# Side-chain swaps in a minibinder against methylmalonyl-CoA epimerase

The target was mitochondrial methylmalonyl-CoA epimerase from Bilateria.

Target sequence: MVRLFWHCVPSLPPPFSHLSENMSALSRFSTVLRKVCTTISTRNLATSGANTKPAVNEALWGLGRLNHVAVVTPDIQAARTMYKEVFGATVSEVVPLPEHGVYTVFVELPNTKIELLHPLGEKSPVQAFLDKNKSGGMHHLCIEVDDIEAAIAELKKRNVRILGNGKTKIGAHGLPVVFLHPKDCGGVLIELELAHK

Starting binder: SRLERLMEEALDITREIAGSLTLAEKRGMHREFKHVLRVVQRSNLPVQEKKRVYEFAKEGAQIIDYGAEYMERRLRRFLRENGL

Structure prediction before any mutation:
């Protein structure tokens, strides 16, 4: 039924003055672009997983997955409703974590989570962020590590400041965590969390 | 790399015919570049390789819209203004 999509496009004008000059070149062009697309797709299959770790991670520890992106919000119910009703995301209930000074909601994504945070109590660690950013905003990234004590030791050796006097504390998932000083991390607050084994 | 050679070959063909393209031919070539963009967007290529492909598609689209001579004049003006 369709011989050549290129030659069967009904909106093409009759290009009499250009027909013989462009048809060969346009055919070559389309062939080359199809090879570009095939090459991109084939490289996905051939290179997947082979060289994913940087050489700098030969230390006694390695980074894992992005566990979550934390977002502070002035109205956690409104934010929860927006992710649930507007984006159609799977969201948890609002959970108070008084030992961490926050209310939390987890927004589940296929490969990570969004952690919505709102202050709980007068000493909440996110109150200053919300005071400075009244509409809320992205607060920190949480990246998993396979050996948090080895990570802390190496980061200190490289002059990355570890908040909380360099000591782990138990995070919201019941696992050891530390936070890195944002000025040493390109302006981003980074949380490291020990990965499940 | 094979990908870089193929991309440069596509740009060479685009420059060769840019001055003689009909409107319909321009539209067809733009659709082909947009397809490349969709393929690379969905790929697992490293960010630097994705950026290289995006720059390739942008350059191709500019050659189609403005022609090779216009792009050459813009390059010569830039080099002259920066002492190169």
């Amino acid at each position: 039924m369709v011989r050549l999509f290129w030659h069967c496009v009904p909106s093409l004008p009759p290009p009499f003055s250009h027909l013989s000059e462009n048809m060969s070149a346009l055919s070559r062009f389309s062939t080359v672009l199809r090879k570009v697309c095939t090459t991109i797709s084939t490289r996905n299959l051939a290179t997947s997983g082979a060289n994913t770790k940087p050489a700098v991670n030969e230390a006694l520890w390695g980074l894992g997955r992005l566990n979550h992106v934390a977002v502070v919000t002035p109205d956690i119910q409104a934010a929860r409703t927006m992710y649930k009703e507007v984006f159609g995301a799977t969201v948890s209930e609002v959970v108070p974590l008084p030992e961490h000074g926050v209310y939390t909601v987890f927004v589940e994504l296929p490969n990570t989570k969004i952690e919505l945070l709102h202050p709980l109590g007068e000493k909440s660690p996110v109150q200053a962020f919300l005071d400075k950013n009244k509409s809320g905003g992205m607060h920190h990234l949480c990246i998993e590590v396979d050996d948090i004590e080895a990570a802390i030791a190496e980061l200190k050796k490289r002059n990355v400041r570890i908040l909380g006097n360099g000591k782990t504390k138990i995070g919201a998932h019941g696992l050891p965590v530390v936070f890195l000083h944002p000025k040493d991390c390109g302006g981003v607050l980074i949380e490291l969390e020990l990965a499940h084994k | 790399s094979r990908l870089e050679r193929l991309m440069e070959e596509a740009l060479d063909i685009t420059r060769e015919i840019a001055g003689s393209l009909t409107l319909a031919e321009k539209r067809g070539m733009h659709r082909e570049f947009k397809h490349v963009l969709r393929v690379v967007q969905r790929s697992n290529l490293p960010v630097q390789e994705k950026k290289r492909v995006y720059e390739f598609a942008k350059e191709g689209a500019q050659i189609i819209d403005y022609g090779a001579e216009y792009m050459e004049r813009r390059l010569r003006r830039f080099l002259r203004e920066n002492g190169l």

All structures and effects on binding described here were predicted rather than measured, and are best read as plausible estimates.

## p.Asn44Asp

The swap p.Asn44Asp left predicted affinity about level and was not kept. The pose shifted, but this binder loop position still hydrogen-bonded to target Asn44 through its backbone, which may explain why the side chain mattered little.

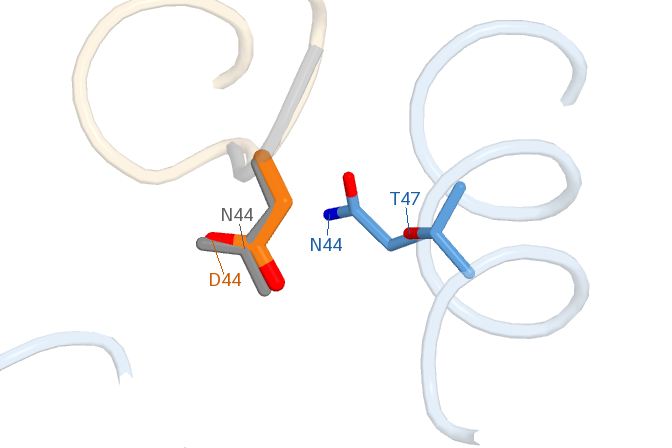
The p.Asn44Asp site, with the old side chain in gray, the new one in orange, and target Asn44 and Thr47 in blue. Only one of the repeated predictions is pictured each time, with dashes for its possible hydrogen bonds; only those that persist from model to model count as bonds in the text.

## p.Glu16Arg/p.Ala24Ile/p.Val53Glu

The mutant p.Glu16Arg/p.Ala24Ile/p.Val53Glu roughly matched the parent sequence in silico and was set aside. In helix 1, binder position 16 lost its salt bridge to target Arg28, but binder Glu9 formed one, possibly compensating. Position 24 in helix 2 had no stable contact either way, and Glu53 in helix 3 only grazed target Val36 and Ile40, whereas valine had rested against Ile40.

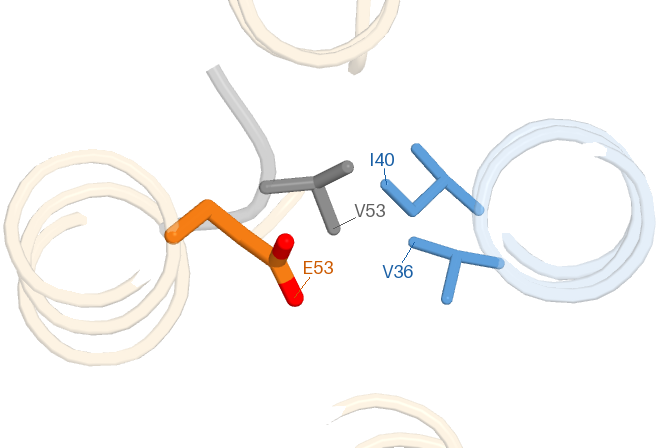
The p.Val53Glu swap beside target Val36 and Ile40.

## p.Ser1Gln

With p.Ser1Gln, predicted binding hardly changed, so serine stayed. The binder's first residue lost a faint contact with target Arg43, and neighbouring Arg2 lost its hydrogen bond to target Thr39, at no evident cost.

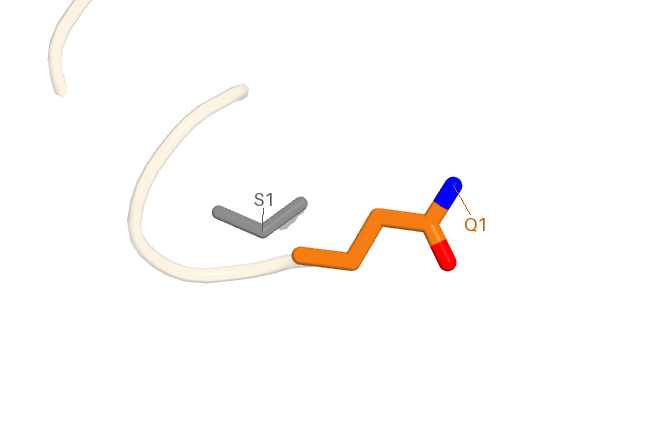
The p.Ser1Gln swap, with no target residue near enough to draw.

## p.Leu3Trp

The p.Leu3Trp mutant underperformed in silico and was dropped. Leucine in helix 1 had nestled against target Val36, Thr39 and Ile40. Tryptophan traded Val36 for target Arg43, and binder Leu6 also lost Val36. The large ring probably disturbed the close fit between the helices.

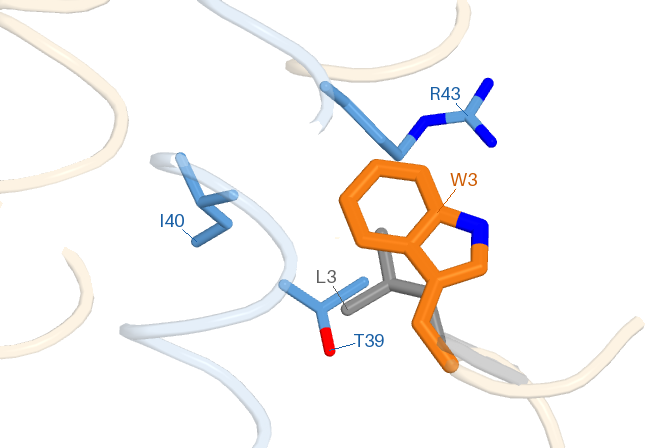
The p.Leu3Trp swap with target Thr39, Ile40 and Arg43.

## p.Met29Phe

Predicted affinity was lower with p.Met29Phe, and methionine was retained. Both side chains reached target Leu26 and Phe29 from helix 2, but the pose moved. Binder Glu32 lost its hydrogen bond and packing with target Ser30 while gaining target Leu33, and binder Glu25 no longer lay against target Asn22. Flexible methionine may fit this patch better than a rigid ring.

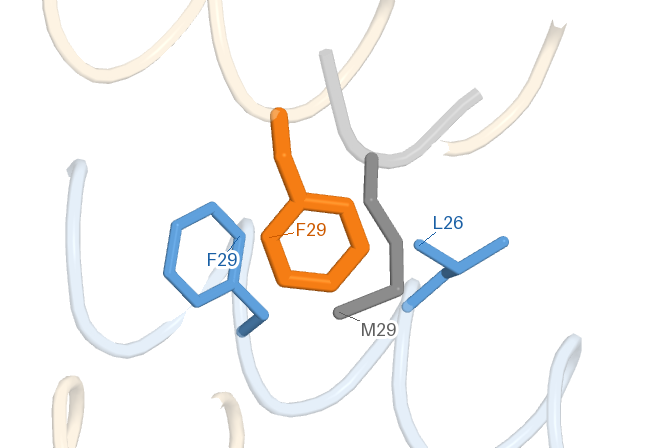
The p.Met29Phe swap against target Leu26 and Phe29.

## p.Glu16Asp

The swap p.Glu16Asp was about neutral in silico and was not adopted. The shorter side chain lost the salt bridge to target Arg28, suggesting that this helix 1 charge pair contributed little.

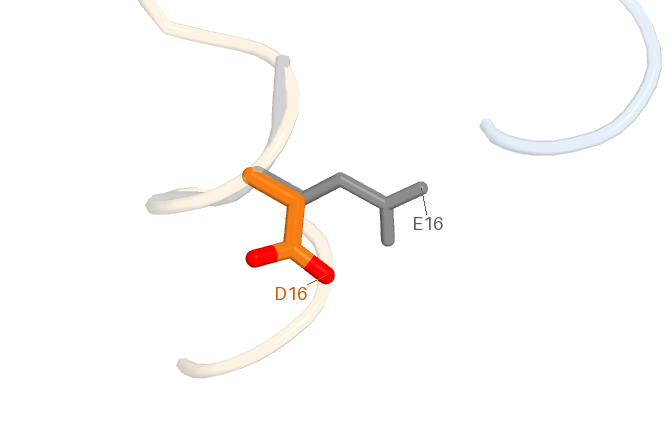
The p.Glu16Asp swap, with no target residue within drawing range.

## p.Phe33Leu

Modelled binding held steady with p.Phe33Leu, and the parent sequence stood. Like phenylalanine, leucine in helix 2 met target Phe29 and Leu33, although binder Met7 slipped off target Val36. An aromatic ring seemed unnecessary for this hydrophobic contact.

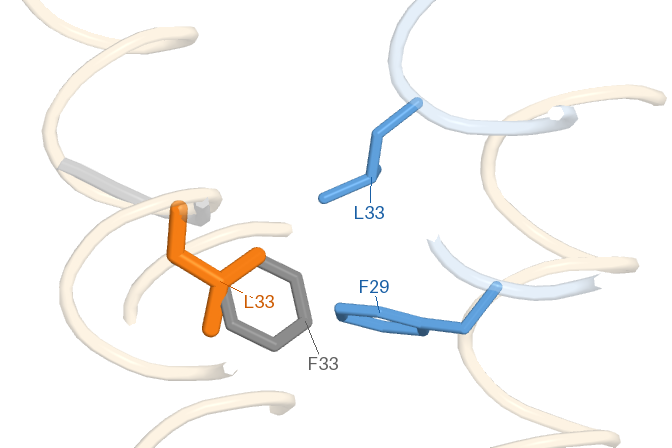
The p.Phe33Leu swap next to target Phe29 and Leu33.

## p.Leu6Val/p.Ser20Asn/p.Val53Phe

The combination p.Leu6Val/p.Ser20Asn/p.Val53Phe was predicted to weaken binding greatly and was discarded. In the parent sequence, Leu6 in helix 1 sat against target Val32, Lys35 and Val36, loop residue Ser20 hydrogen-bonded to target His18 and Asn22, and Val53 met target Ile40. The mutant could not be placed reliably, so its contacts were unknown. Lost reach at position 6 or crowding at 53 was plausible, but no single swap could be blamed.

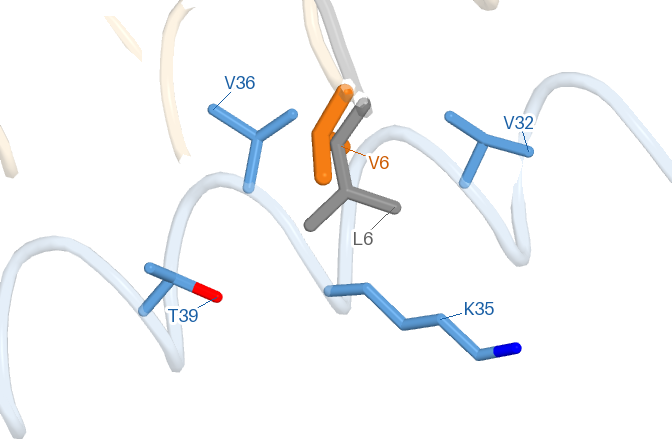
The p.Leu6Val swap with target Val32, Lys35, Val36 and Thr39.

## p.Arg74Ala

The p.Arg74Ala mutant outperformed the parent sequence in silico and replaced it. Arginine in helix 4 had made no lasting contact, and alanine only brushed target Leu60. However, the pose shifted: binder Leu37 and Tyr70 settled onto that leucine, and binder Lys34 formed a salt bridge with target Asp146. Removing a long, charged side chain may have let this hydrophobic part of the target approach.

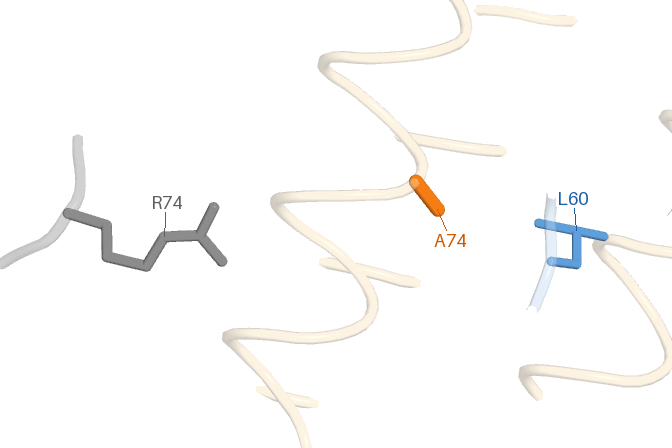
The p.Arg74Ala swap near target Leu60.

## p.Arg2Gln/p.Asn44Asp/p.Lys58Trp

Adding p.Arg2Gln/p.Asn44Asp/p.Lys58Trp made little difference to predicted affinity, and none was carried forward. Binder position 2 lost its hydrogen bond to target Thr39, position 44 lost its backbone bond to target Asn44, and position 58 in helix 3 remained without a steady partner. The contacts did not explain why these losses were tolerated.

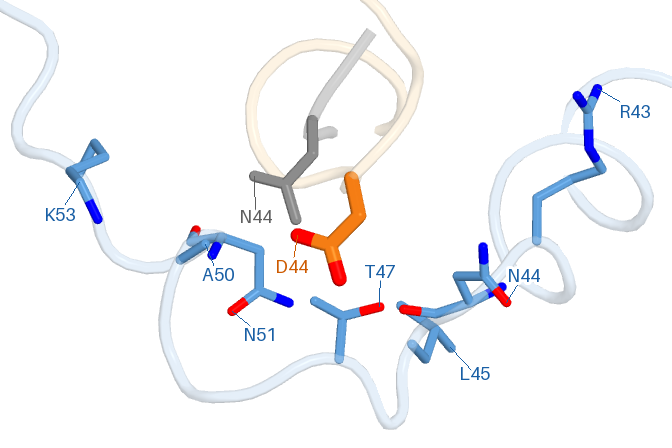
The p.Asn44Asp swap amid target residues including Arg43, Asn44 and Thr47.

## p.Met71Gln

The modelled interface deteriorated with p.Met71Gln, which was rejected. Neither residue at this helix 4 position held a stable target contact. Yet the pose changed, separating binder Leu37 and Tyr70 from target Leu60, and binder Lys34 from target Asp146. Methionine may have supported that surface indirectly, in a way polar glutamine could not.

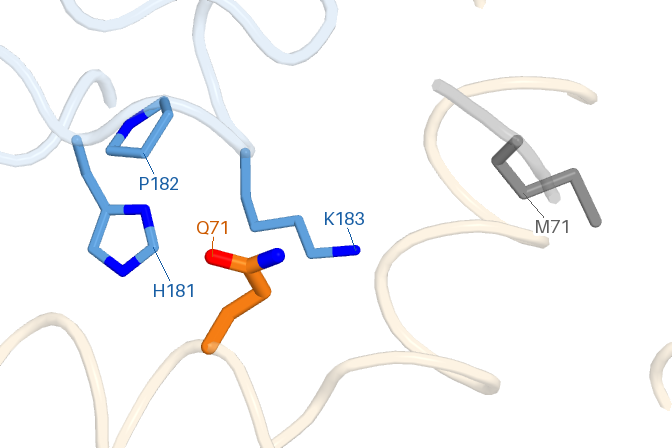
The p.Met71Gln swap with target His181, Pro182 and Lys183.

## p.Asn44Asp on the Ala74 background

Tried alone on the current parent sequence, p.Asn44Asp again left predicted binding much the same and was not kept. The backbone bond to target Asn44 survived, while salt bridges from binder Lys34 to target Asp146 and binder Arg77 to target Glu154 disappeared. Neither bridge therefore seemed essential.

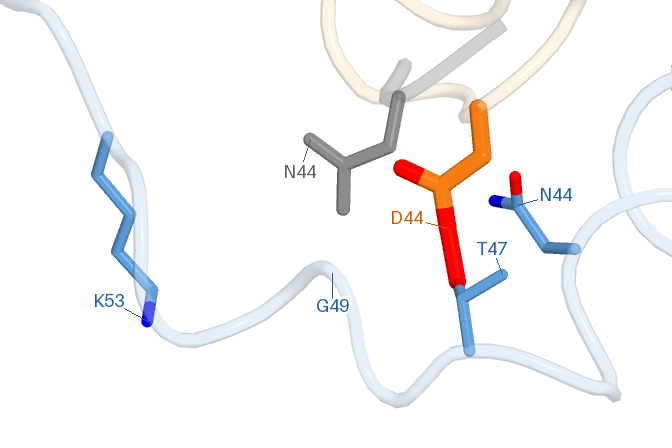
The p.Asn44Asp swap with target Asn44, Thr47, Gly49 and Lys53.

## p.Ser20Lys

In silico, p.Ser20Lys performed on a par with the parent sequence, which stayed in place. Lysine preserved the loop's backbone bond to target Asn22 and exchanged serine's side-chain bond for a salt bridge with target Glu21, apparently an even trade.

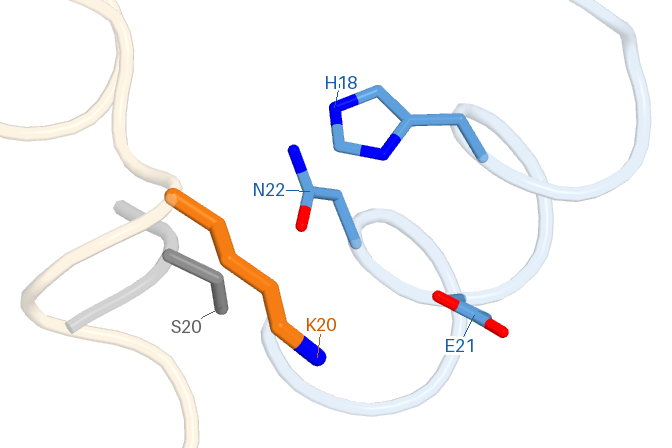
The p.Ser20Lys swap beside target His18, Glu21 and Asn22.

## p.His35Gln/p.Val39Gln/p.Val40Ala

The modelled interface improved with p.His35Gln/p.Val39Gln/p.Val40Ala, and this helix 2 mutant became the parent sequence. Gln39 kept valine's packing against target Cys37 and Ile40 and added a hydrogen bond to target Ser41, as a longer chain with a polar tip can. Position 35 stayed in marginal contact, and the smaller Ala40 now only skimmed target Ile40.

In the shifted pose, binder Arg27 engaged target Leu194 and the Ala195 backbone, and binder His30 met target Asp146. Binder Leu37 and Tyr70 left target Leu60, and binder Leu3 left target Val36. Because the swaps came together, none could be credited alone.

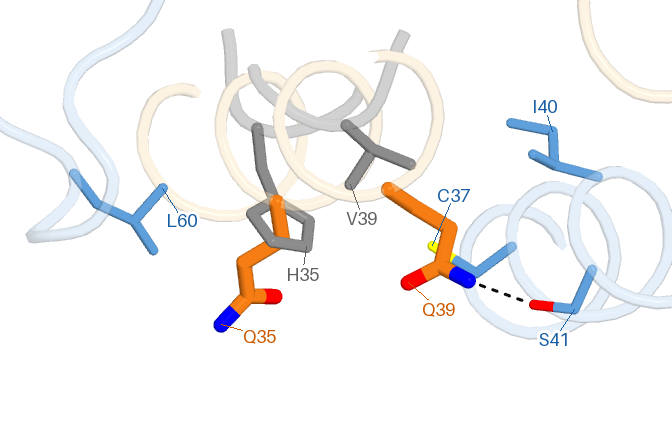
The p.Val39Gln and p.His35Gln swaps with target Cys37, Ile40, Ser41 and Leu60.

## p.Arg2Gln

On its own, p.Arg2Gln was predicted to weaken binding, so arginine remained in helix 1. Glutamine lost the hydrogen bond to target Thr39. Farther away, binder Leu37 lost target Val56 and binder Gln41 lost target Pro54 and Ala55, although binder Glu69 gained target Gly64. Earlier mutants had shed the Thr39 bond without penalty, so the distant losses may have mattered more.

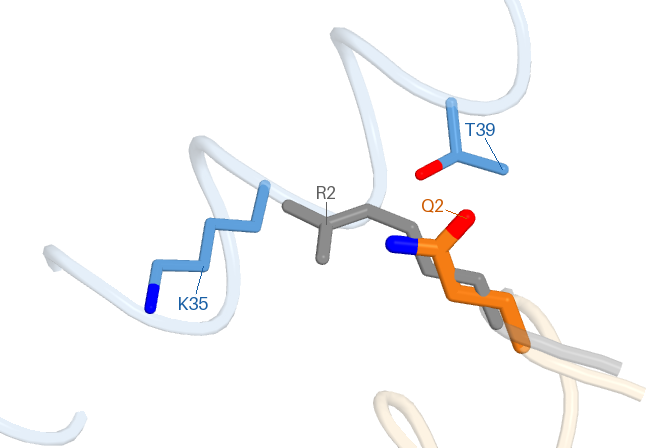
The p.Arg2Gln swap near target Lys35 and Thr39.

## The resulting design

The best design carried p.His35Gln/p.Val39Gln/p.Val40Ala/p.Arg74Ala. It far outperformed the starting binder in silico, with a confidently predicted interface.

Final binder: SRLERLMEEALDITREIAGSLTLAEKRGMHREFKQVLRQAQRSNLPVQEKKRVYEFAKEGAQIIDYGAEYMERALRRFLRENGL

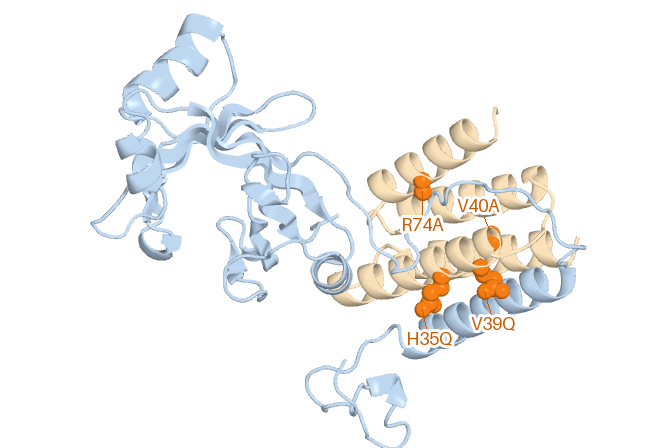
The whole final complex, with the target pale blue, the binder pale orange and side chains that differ from the start as orange spheres.

## What the predictions favored

The predictions favored hydrophobic binder side chains along the target's helical face from Ala25 to Ile40: Leu3, Leu6, Met7, Ile13, Ile17, Met29, Val36, and phenylalanine or leucine at 33. Polar binder residues bordered these, with Arg2, Glu32 and Gln39 bonding to target Thr39, Ser30 and Ser41, respectively. Gln39 was tested only alongside Gln35 and Ala40.

Binder helices 2 and 4 also engaged the target loops around Val56, Leu60 and Asp146, where the predictions preferred small alanine at binder position 74 and methionine at 71. Binder positions 1, 16 and 44 tolerated the swaps tried, without gain. The changes to avoid, on these predictions, were bulky rings at 3 and 29, glutamine at 71, glutamine at 2 in the final design, and Val6, Asn20 and Phe53 together.